# A helical minibinder against CbiX, swap by swap

The starting design is a 90-residue minibinder that lays its second helix against the cobalamin biosynthesis protein CbiX from Pseudomonadota. All structures and effects on binding described here are computed by a predictive model, not measured in a laboratory.

Target sequence: MQSLILFAHGARDPAWAAPFERLRALTRAAMPQASVELAFLELMQPDLPSVVAQQVAAGSQRITVIPVFLGQGGHVRRDLPQLLEQLRQAHPQAEIRTVPAVGEDEAVLQAIAAYCVAAGS

Starting design: SEEKDRIRAIFRKQVGQVRQLYDMYKRGRRQGDETMASAGWILFFVAAGDAYYVFRTYIQDDPELYEDLKDLKQEVDDLIADVLEIERKR

Predicted structure:
């Protein structure tokens, strides 16, 4: 079983979660065979360790953490590898990996740019 | 310092991204373009989260950076409040 974890910034206002829940819904619809869950870096539950533990307990063998950030916030990028290493040590039975943040993906950037161009026409 | 100038540049860039995605969102809602509005909505909060993290981590407790950048942070707060209000009325 494979898990995708959408990893985002949180905020104190509970309404903050709604756009990320929409993203989760879109991802689930496109990949119904995978478990797709949200985790928040700060200020909101659930956090990444909790979601990883839950997915491993449910039988996930591959867990991909997808950072839902636009920028190259270097500090999050440095801290995330340390957190992932801790989680790998805690869950040696699962492959835990990450991919570049969504805002660093060239295809994502090109899709955004194309949308902006279409909107300005 | 050079490090503080880098933080200023990062945060100003992030606020610019928030503004652009706010404009995309608002245009989508005004035109009835649900795809543009939904994409703008999601990306706006992604960008706002990036900006808030940098402000909370590196700016709010540094008096020099705070004084330089607090008005931009207030603008982000105002844009977030507006988007939340628009979505609540839907």
């Amino acid at each position: 079983m494979q898990s995708l974890i959408l990893f985002a910034h949180g905020a104190r206002d509970p309404a903050w979660a709604a756009p990320f829940e929409r993203l989760r819904a879109l991802t689930r619809a496109a990949m119904p065979q995978a478990s797709v869950e949200l985790a928040f870096l700060e200020l909101m539950q659930p956090d990444l360790p909790s979601v990883v533990a839950q997915q491993v307990a449910a039988g996930s063998q591959r867990i991909t953490v997808i950072p839902v950030f636009l920028g190259q916030g270097g500090h999050v990028r440095r801290d995330l590898p340390q957190l992932l290493e801790q989680l790998r040590q805690a869950h040696p039975q699962a492959e835990i990996r990450t991919v570049p943040a969504v805002g660093e993906d060239e295809a994502v950037l090109q899709a955004i740019a194309a949308y902006c161009v279409a909107a300005g026409s | 310092s050079e490090e503080k100038d880098r933080i200023r540049a990062i945060f100003r860039k992030q606020v610019g991204q928030v503004r652009q995605l706010y404009d995309m969102y608002k245009r989508g809602r005004r035109q009835g373009d649900e795809t543009m509005a939904s994409a703008g909505w999601i990306l706006f909060f992604v960008a706002a989260g990036d900006a808030y993290y940098v402000f909370r981590t590196y700016i709010q407790d540094d008096p020099e950076l705070y004084e330089d950048l607090k008005d931009l942070k207030q603008e982000v707060d105002d844009l977030i409040a507006d988007v939340l209000e628009i979505e609540r009325k839907r």

Along that helix, binder W41, I42, F45 and V46 cover a largely nonpolar surface that includes target W16, P19, F20 and L23. Binder D50, Y53 and R56 reach the target's loops, while binder M24, D33, T35 and M36 gather around target Y115. Each design is made from, and compared with, the best so far, called the reference.

## D50→N

Binder D50 rests against target F69 and L70 and hydrogen-bonds to the backbone of L70 and G71. With asparagine there, predicted affinity is far lower, and no reliable binding mode emerges. Since the size hardly changes, the loop probably favors a charged carboxylate, whose oxygens can both accept bonds from backbone NH groups.

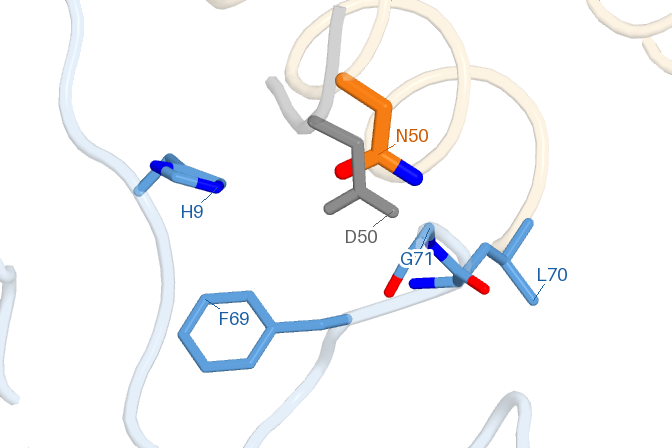
Binder D50→N, with the old side chain gray, the new one orange, and target H9, F69, L70 and G71 blue. In every panel, a dashed line is a polar contact in that particular model; the text goes by what most predictions agree on, which may be fewer bonds.

## R56→W

Binder R56 forms a salt bridge with target E42. The tryptophan design underperforms in silico. The new ring lies on target L43, and elsewhere binder M36 and Y58 lose hydrogen bonds. A bulky, rigid ring may fit this spot poorly, so the missing salt bridge need not be the cause.

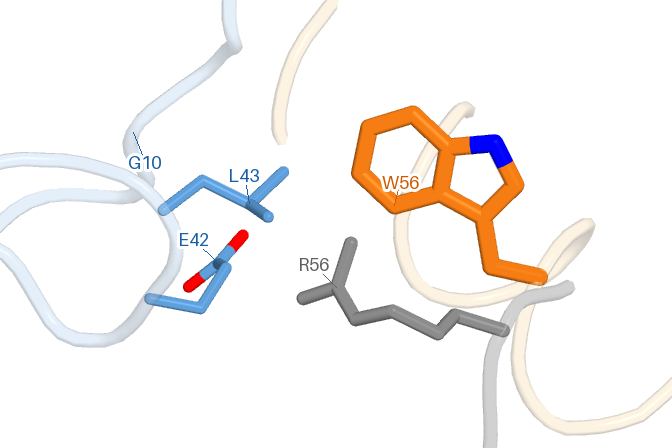
Binder R56→W beside target G10, E42 and L43.

## M36→F

Binder M36 touches target Y115 and A119 and makes a backbone hydrogen bond to Y115. Phenylalanine leaves predicted binding about the same. It retains only the packing against Y115, and binder Y58 loses its bond to target H75, suggesting that these hydrogen bonds contribute little.

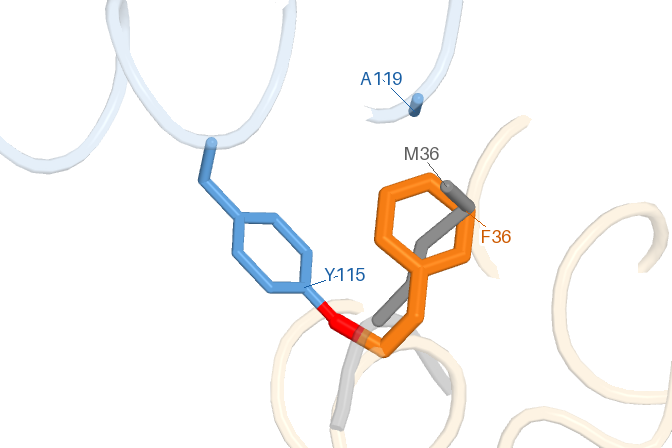
Binder M36→F with target Y115 and A119.

## W41→K and D50→E

Binder W41 covers target A18, P19 and R22, while D50 holds the target backbone at L70 and G71. Together the swaps are predicted to diminish binding greatly, and the binder cannot be placed with confidence. Lysine gives up a broad packing face and glutamate may overreach the loop, but their effects cannot be separated.

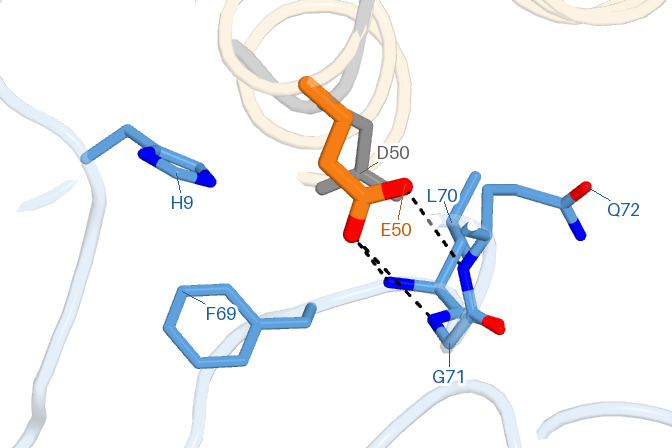
Binder D50→E near target F69, L70, G71 and Q72.

## V46→F and Y53→F

Binder V46 nestles among target F20, V68, F69 and L70, and binder Y53 meets target H9, L41 and V76. This pair is computed to be highly unfavorable, leaving the complex uncertain. A ring may overfill the valine's niche, the tyrosine hydroxyl may matter, or both.

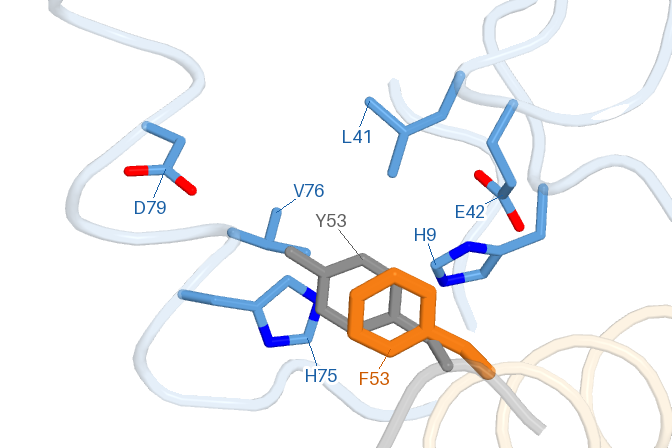
Binder Y53→F among target H9, L41, H75 and V76.

## M36→A and I42→L

Binder M36 contacts target Y115 and A119; binder I42 sits against target P19, R22 and L23. The design underperforms by a wide margin in silico. A36 still reaches target Y115, and L42 trades target R22 for F20. These modest shifts do not explain so large a drop or show which swap causes it.

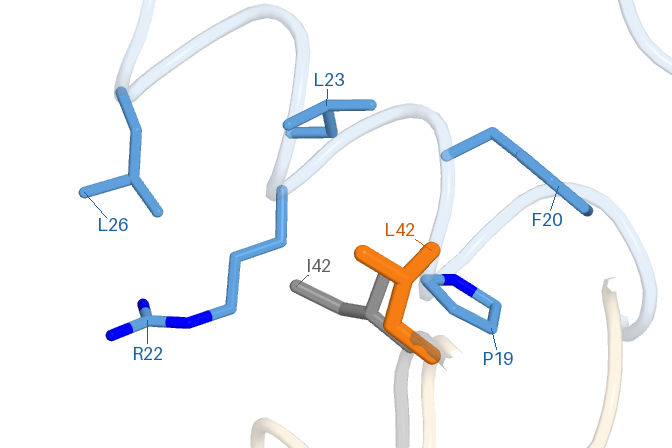
Binder I42→L with target P19, F20, R22 and L23.

## T35→M and L43→F

Binder T35 leans on target Y115, and binder L43 on target I112. Predicted affinity is essentially unchanged, so neither swap is kept. F43 spreads across target L70, V108 and I112, whereas M35 only grazes Y115. A gain may offset a loss, or both swaps may be neutral.

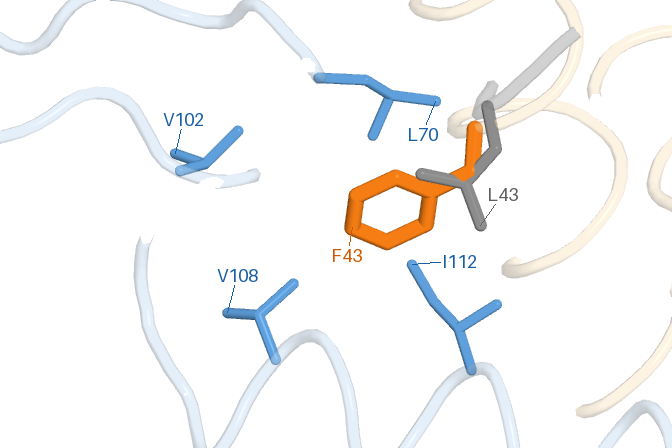
Binder L43→F amid target L70, V102, V108 and I112.

## F45→M and D50→I

Binder F45 lies against target W16, P19 and F20, and D50 bonds to the target's L70–G71 backbone. The combination is expected to hurt binding severely and yields no dependable pose. Isoleucine's side chain cannot hydrogen-bond, and methionine lacks a flat aromatic face; either loss could be responsible.

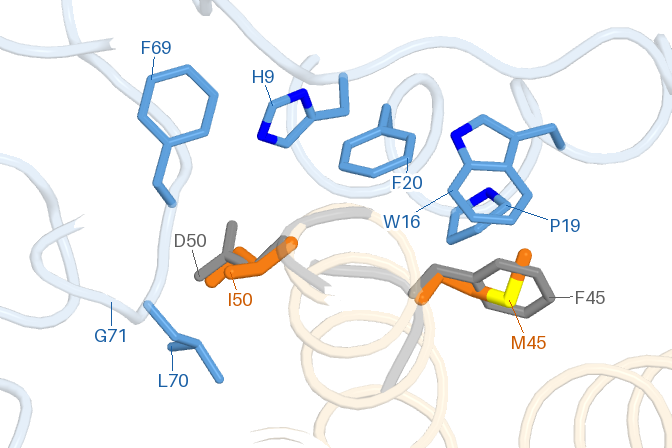
Binder D50→I and F45→M, laid onto the reference pose, with target W16, P19, F20, F69, L70 and G71.

## G49→E

Binder G49 makes only glancing contact with target H9 and W16. Glutamate is predicted to diminish binding sharply, with no trustworthy arrangement of the partners. The helix probably passes too close to the target here to admit a long, charged side chain. A residue can matter for the room it leaves.

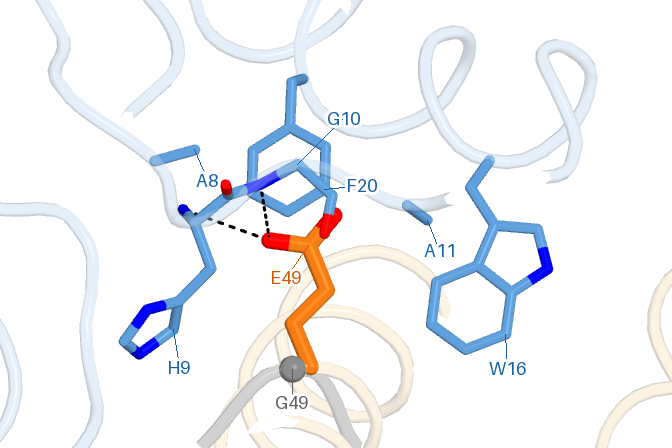
Binder G49→E near target H9, G10, W16 and F20.

## T35→K and R56→E

Binder T35 touches target Y115, and binder R56 pairs with target E42. Predicted affinity is much lower after these swaps. K35 scarcely reaches Y115, and E56 sets a negative charge beside that of E42. Repulsion is a plausible cause, although the lysine may contribute.

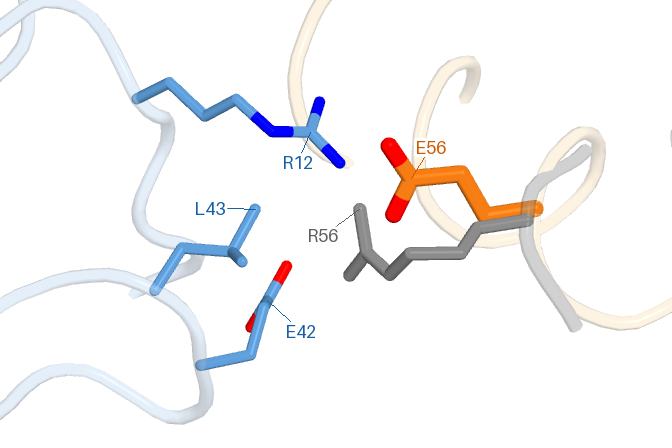
Binder R56→E with target R12, E42 and L43.

## G49→Y and R56→N

Binder G49 skims target H9 and W16, while R56 makes its salt bridge to target E42. The result is computed to be strongly unfavorable, and the binder's position is unresolved. Crowding at position 49 would agree with the glutamate design, though the asparagine's share is unknown.

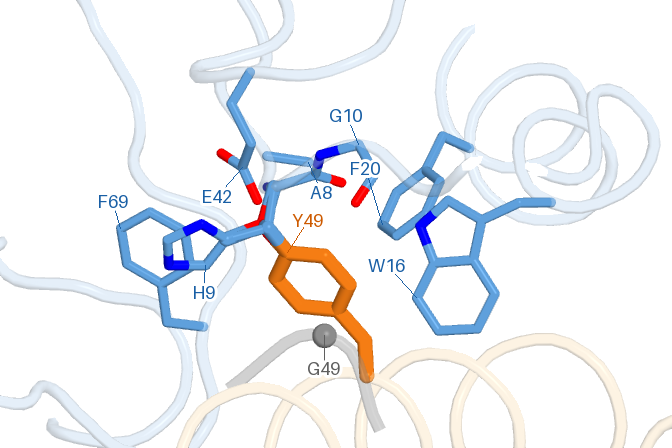
Binder G49→Y among target H9, W16, F20 and F69.

## Q20→L and L84→Y

Binder Q20, on the first helix, has no consistent target contact; binder L84, on the third, just brushes target D13 and A15. This design far outperforms the start in silico and becomes the reference.

L20 now packs against target Y115 and C116. Y84 settles on target D13 and A15 and hydrogen-bonds to the backbone of W16. Binder R27 also gains contact with target Y115, while binder M36 and Y53 shed some contacts. The flanking helices seem to widen the interface, but neither swap can be credited alone.

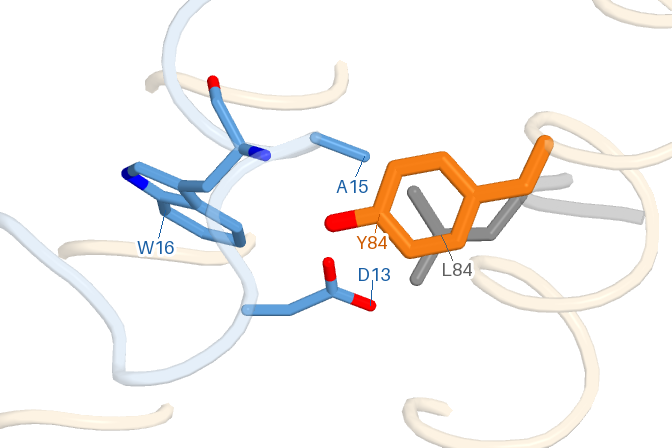
Binder L84→Y beside target D13, A15 and W16.

## R27→Y

In the new reference, binder R27 lies against target Y115 and A119. Tyrosine is predicted to boost binding, and this design becomes the reference in turn. Y27 keeps both neighbors, adds target A118 and hydrogen-bonds to its backbone. Nearby, binder D23 gains contact with target Y115 and binder M24 with target I112, though L20 leaves target C116. An aromatic ring likely suits this uncharged patch better than a flexible cation does.

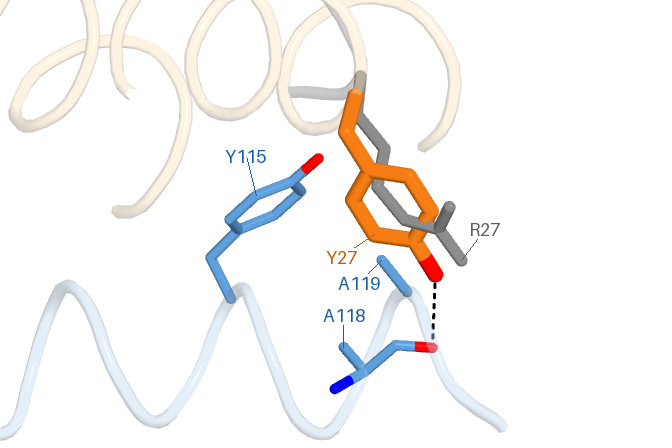
Binder R27→Y with target Y115, A118 and A119.

## Y84→F

Binder Y84 contacts target A15 and bonds to the backbone of W16. Removing its hydroxyl makes no appreciable difference to predicted affinity, and tyrosine stays. F84 packs against target D13, A15 and W16, which suggests that the hydrogen bond is dispensable when the ring is well seated.

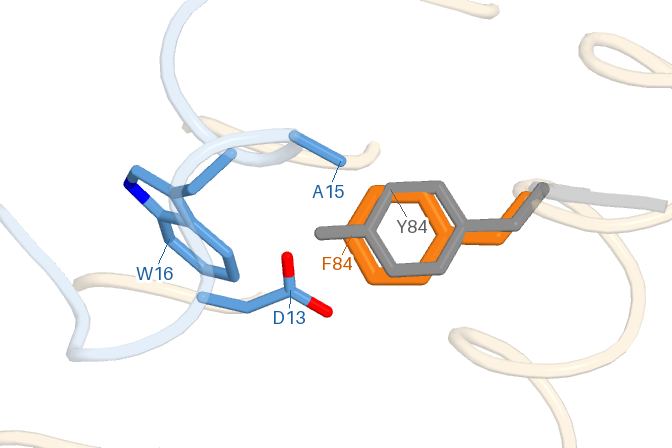
Binder Y84→F near target D13, A15 and W16.

## R56→K

In this reference, binder R56 touches target L43 as well as its salt-bridge partner E42. Lysine is computed to be about neutral and is not adopted. It makes only faint contact with either residue and forms no salt bridge, so that pairing appears to add little.

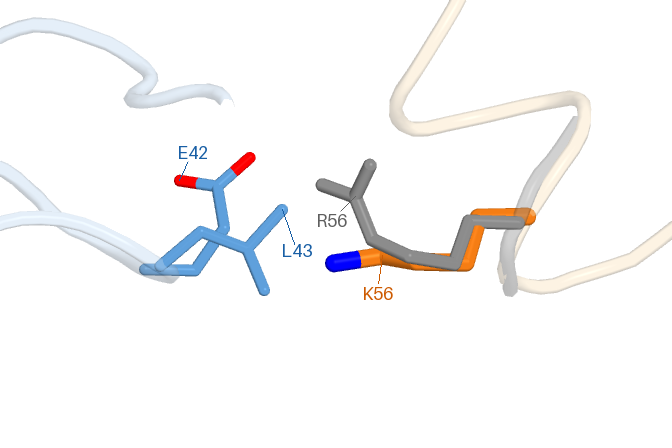
Binder R56→K beside target E42 and L43.

## M24→D and Y53→S

Binder M24 rests on target I112 and Y115, and binder Y53 on target H9, L41 and V76. These swaps are expected to hurt greatly, and no convincing complex results. Aspartate would bring charge to a nonpolar patch, while serine would vacate the space a ring fills. Either could account for the loss.

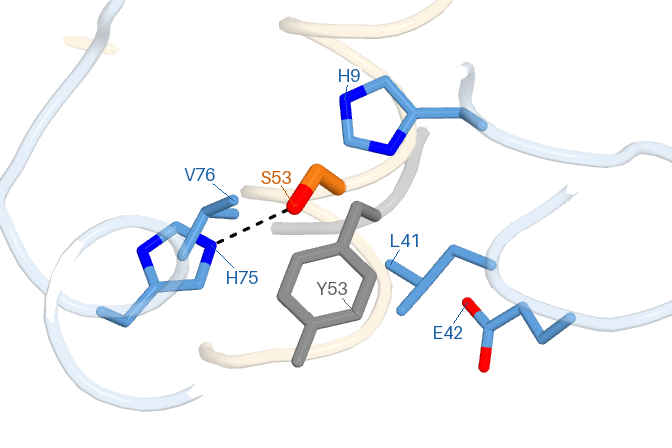
Binder Y53→S among target H9, L41, H75 and V76.

## R56→L

Binder R56, in contact with target E42 and L43, is exchanged for a nonpolar residue. The design performs on a par with the reference in silico, and arginine is retained. L56 merely grazes target L43, and binder D50 gains packing against target L70. Positive charge seems unnecessary here, perhaps because pairing charges barely repays the cost of stripping away their water.

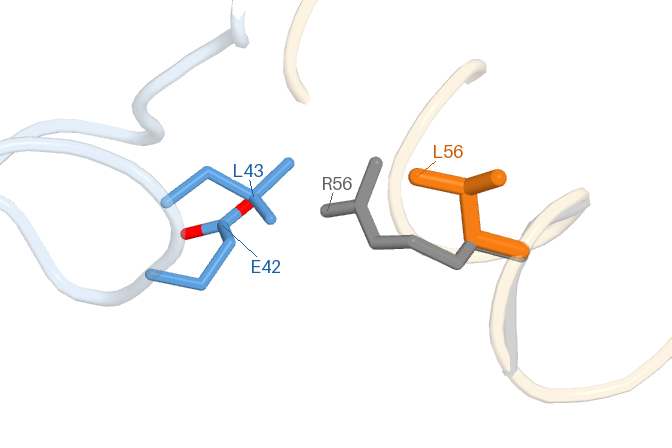
Binder R56→L with target E42 and L43.

## The design with Q20→L, R27→Y and L84→Y

The best design overall carries these three swaps. Its predicted affinity is far higher than that of the start, and its interface is modelled with confidence.

Final design: SEEKDRIRAIFRKQVGQVRLLYDMYKYGRRQGDETMASAGWILFFVAAGDAYYVFRTYIQDDPELYEDLKDLKQEVDDLIADVYEIERKR

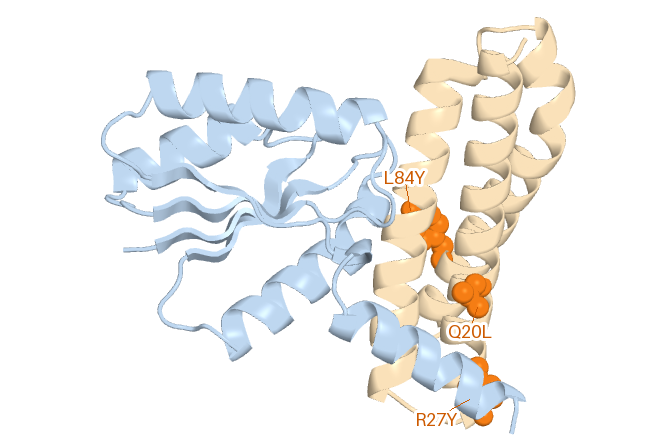
The whole final complex, with the target pale blue, the binder pale orange, and binder L20, Y27 and Y84 as orange spheres.

## What CbiX wants from a binder

At the center, the predictions favor aspartate at binder position 50, bonded to the target's L70–G71 backbone, and glycine at 49. Single swaps support both. Around them, they favor keeping binder W41, I42, F45, V46 and Y53 as a fitted nonpolar and aromatic face, although that evidence comes from paired swaps.

On the flanks, they favor tyrosine at binder position 27, facing target Y115, A118 and A119. Nonpolar side chains at binder positions 20 and 24 and an aromatic ring at 84, with or without a hydroxyl, also appear in the best designs, though their separate contributions are unresolved. Binder position 36 accepts methionine or phenylalanine, and 56 accepts arginine, lysine or leucine.

The predictions argue against replacing binder D50, even with a close relative, and against large side chains at 49 or tryptophan at 56. Less directly, they disfavor extra bulk at 46, a small residue at 53, and negative charge at 24 or 56.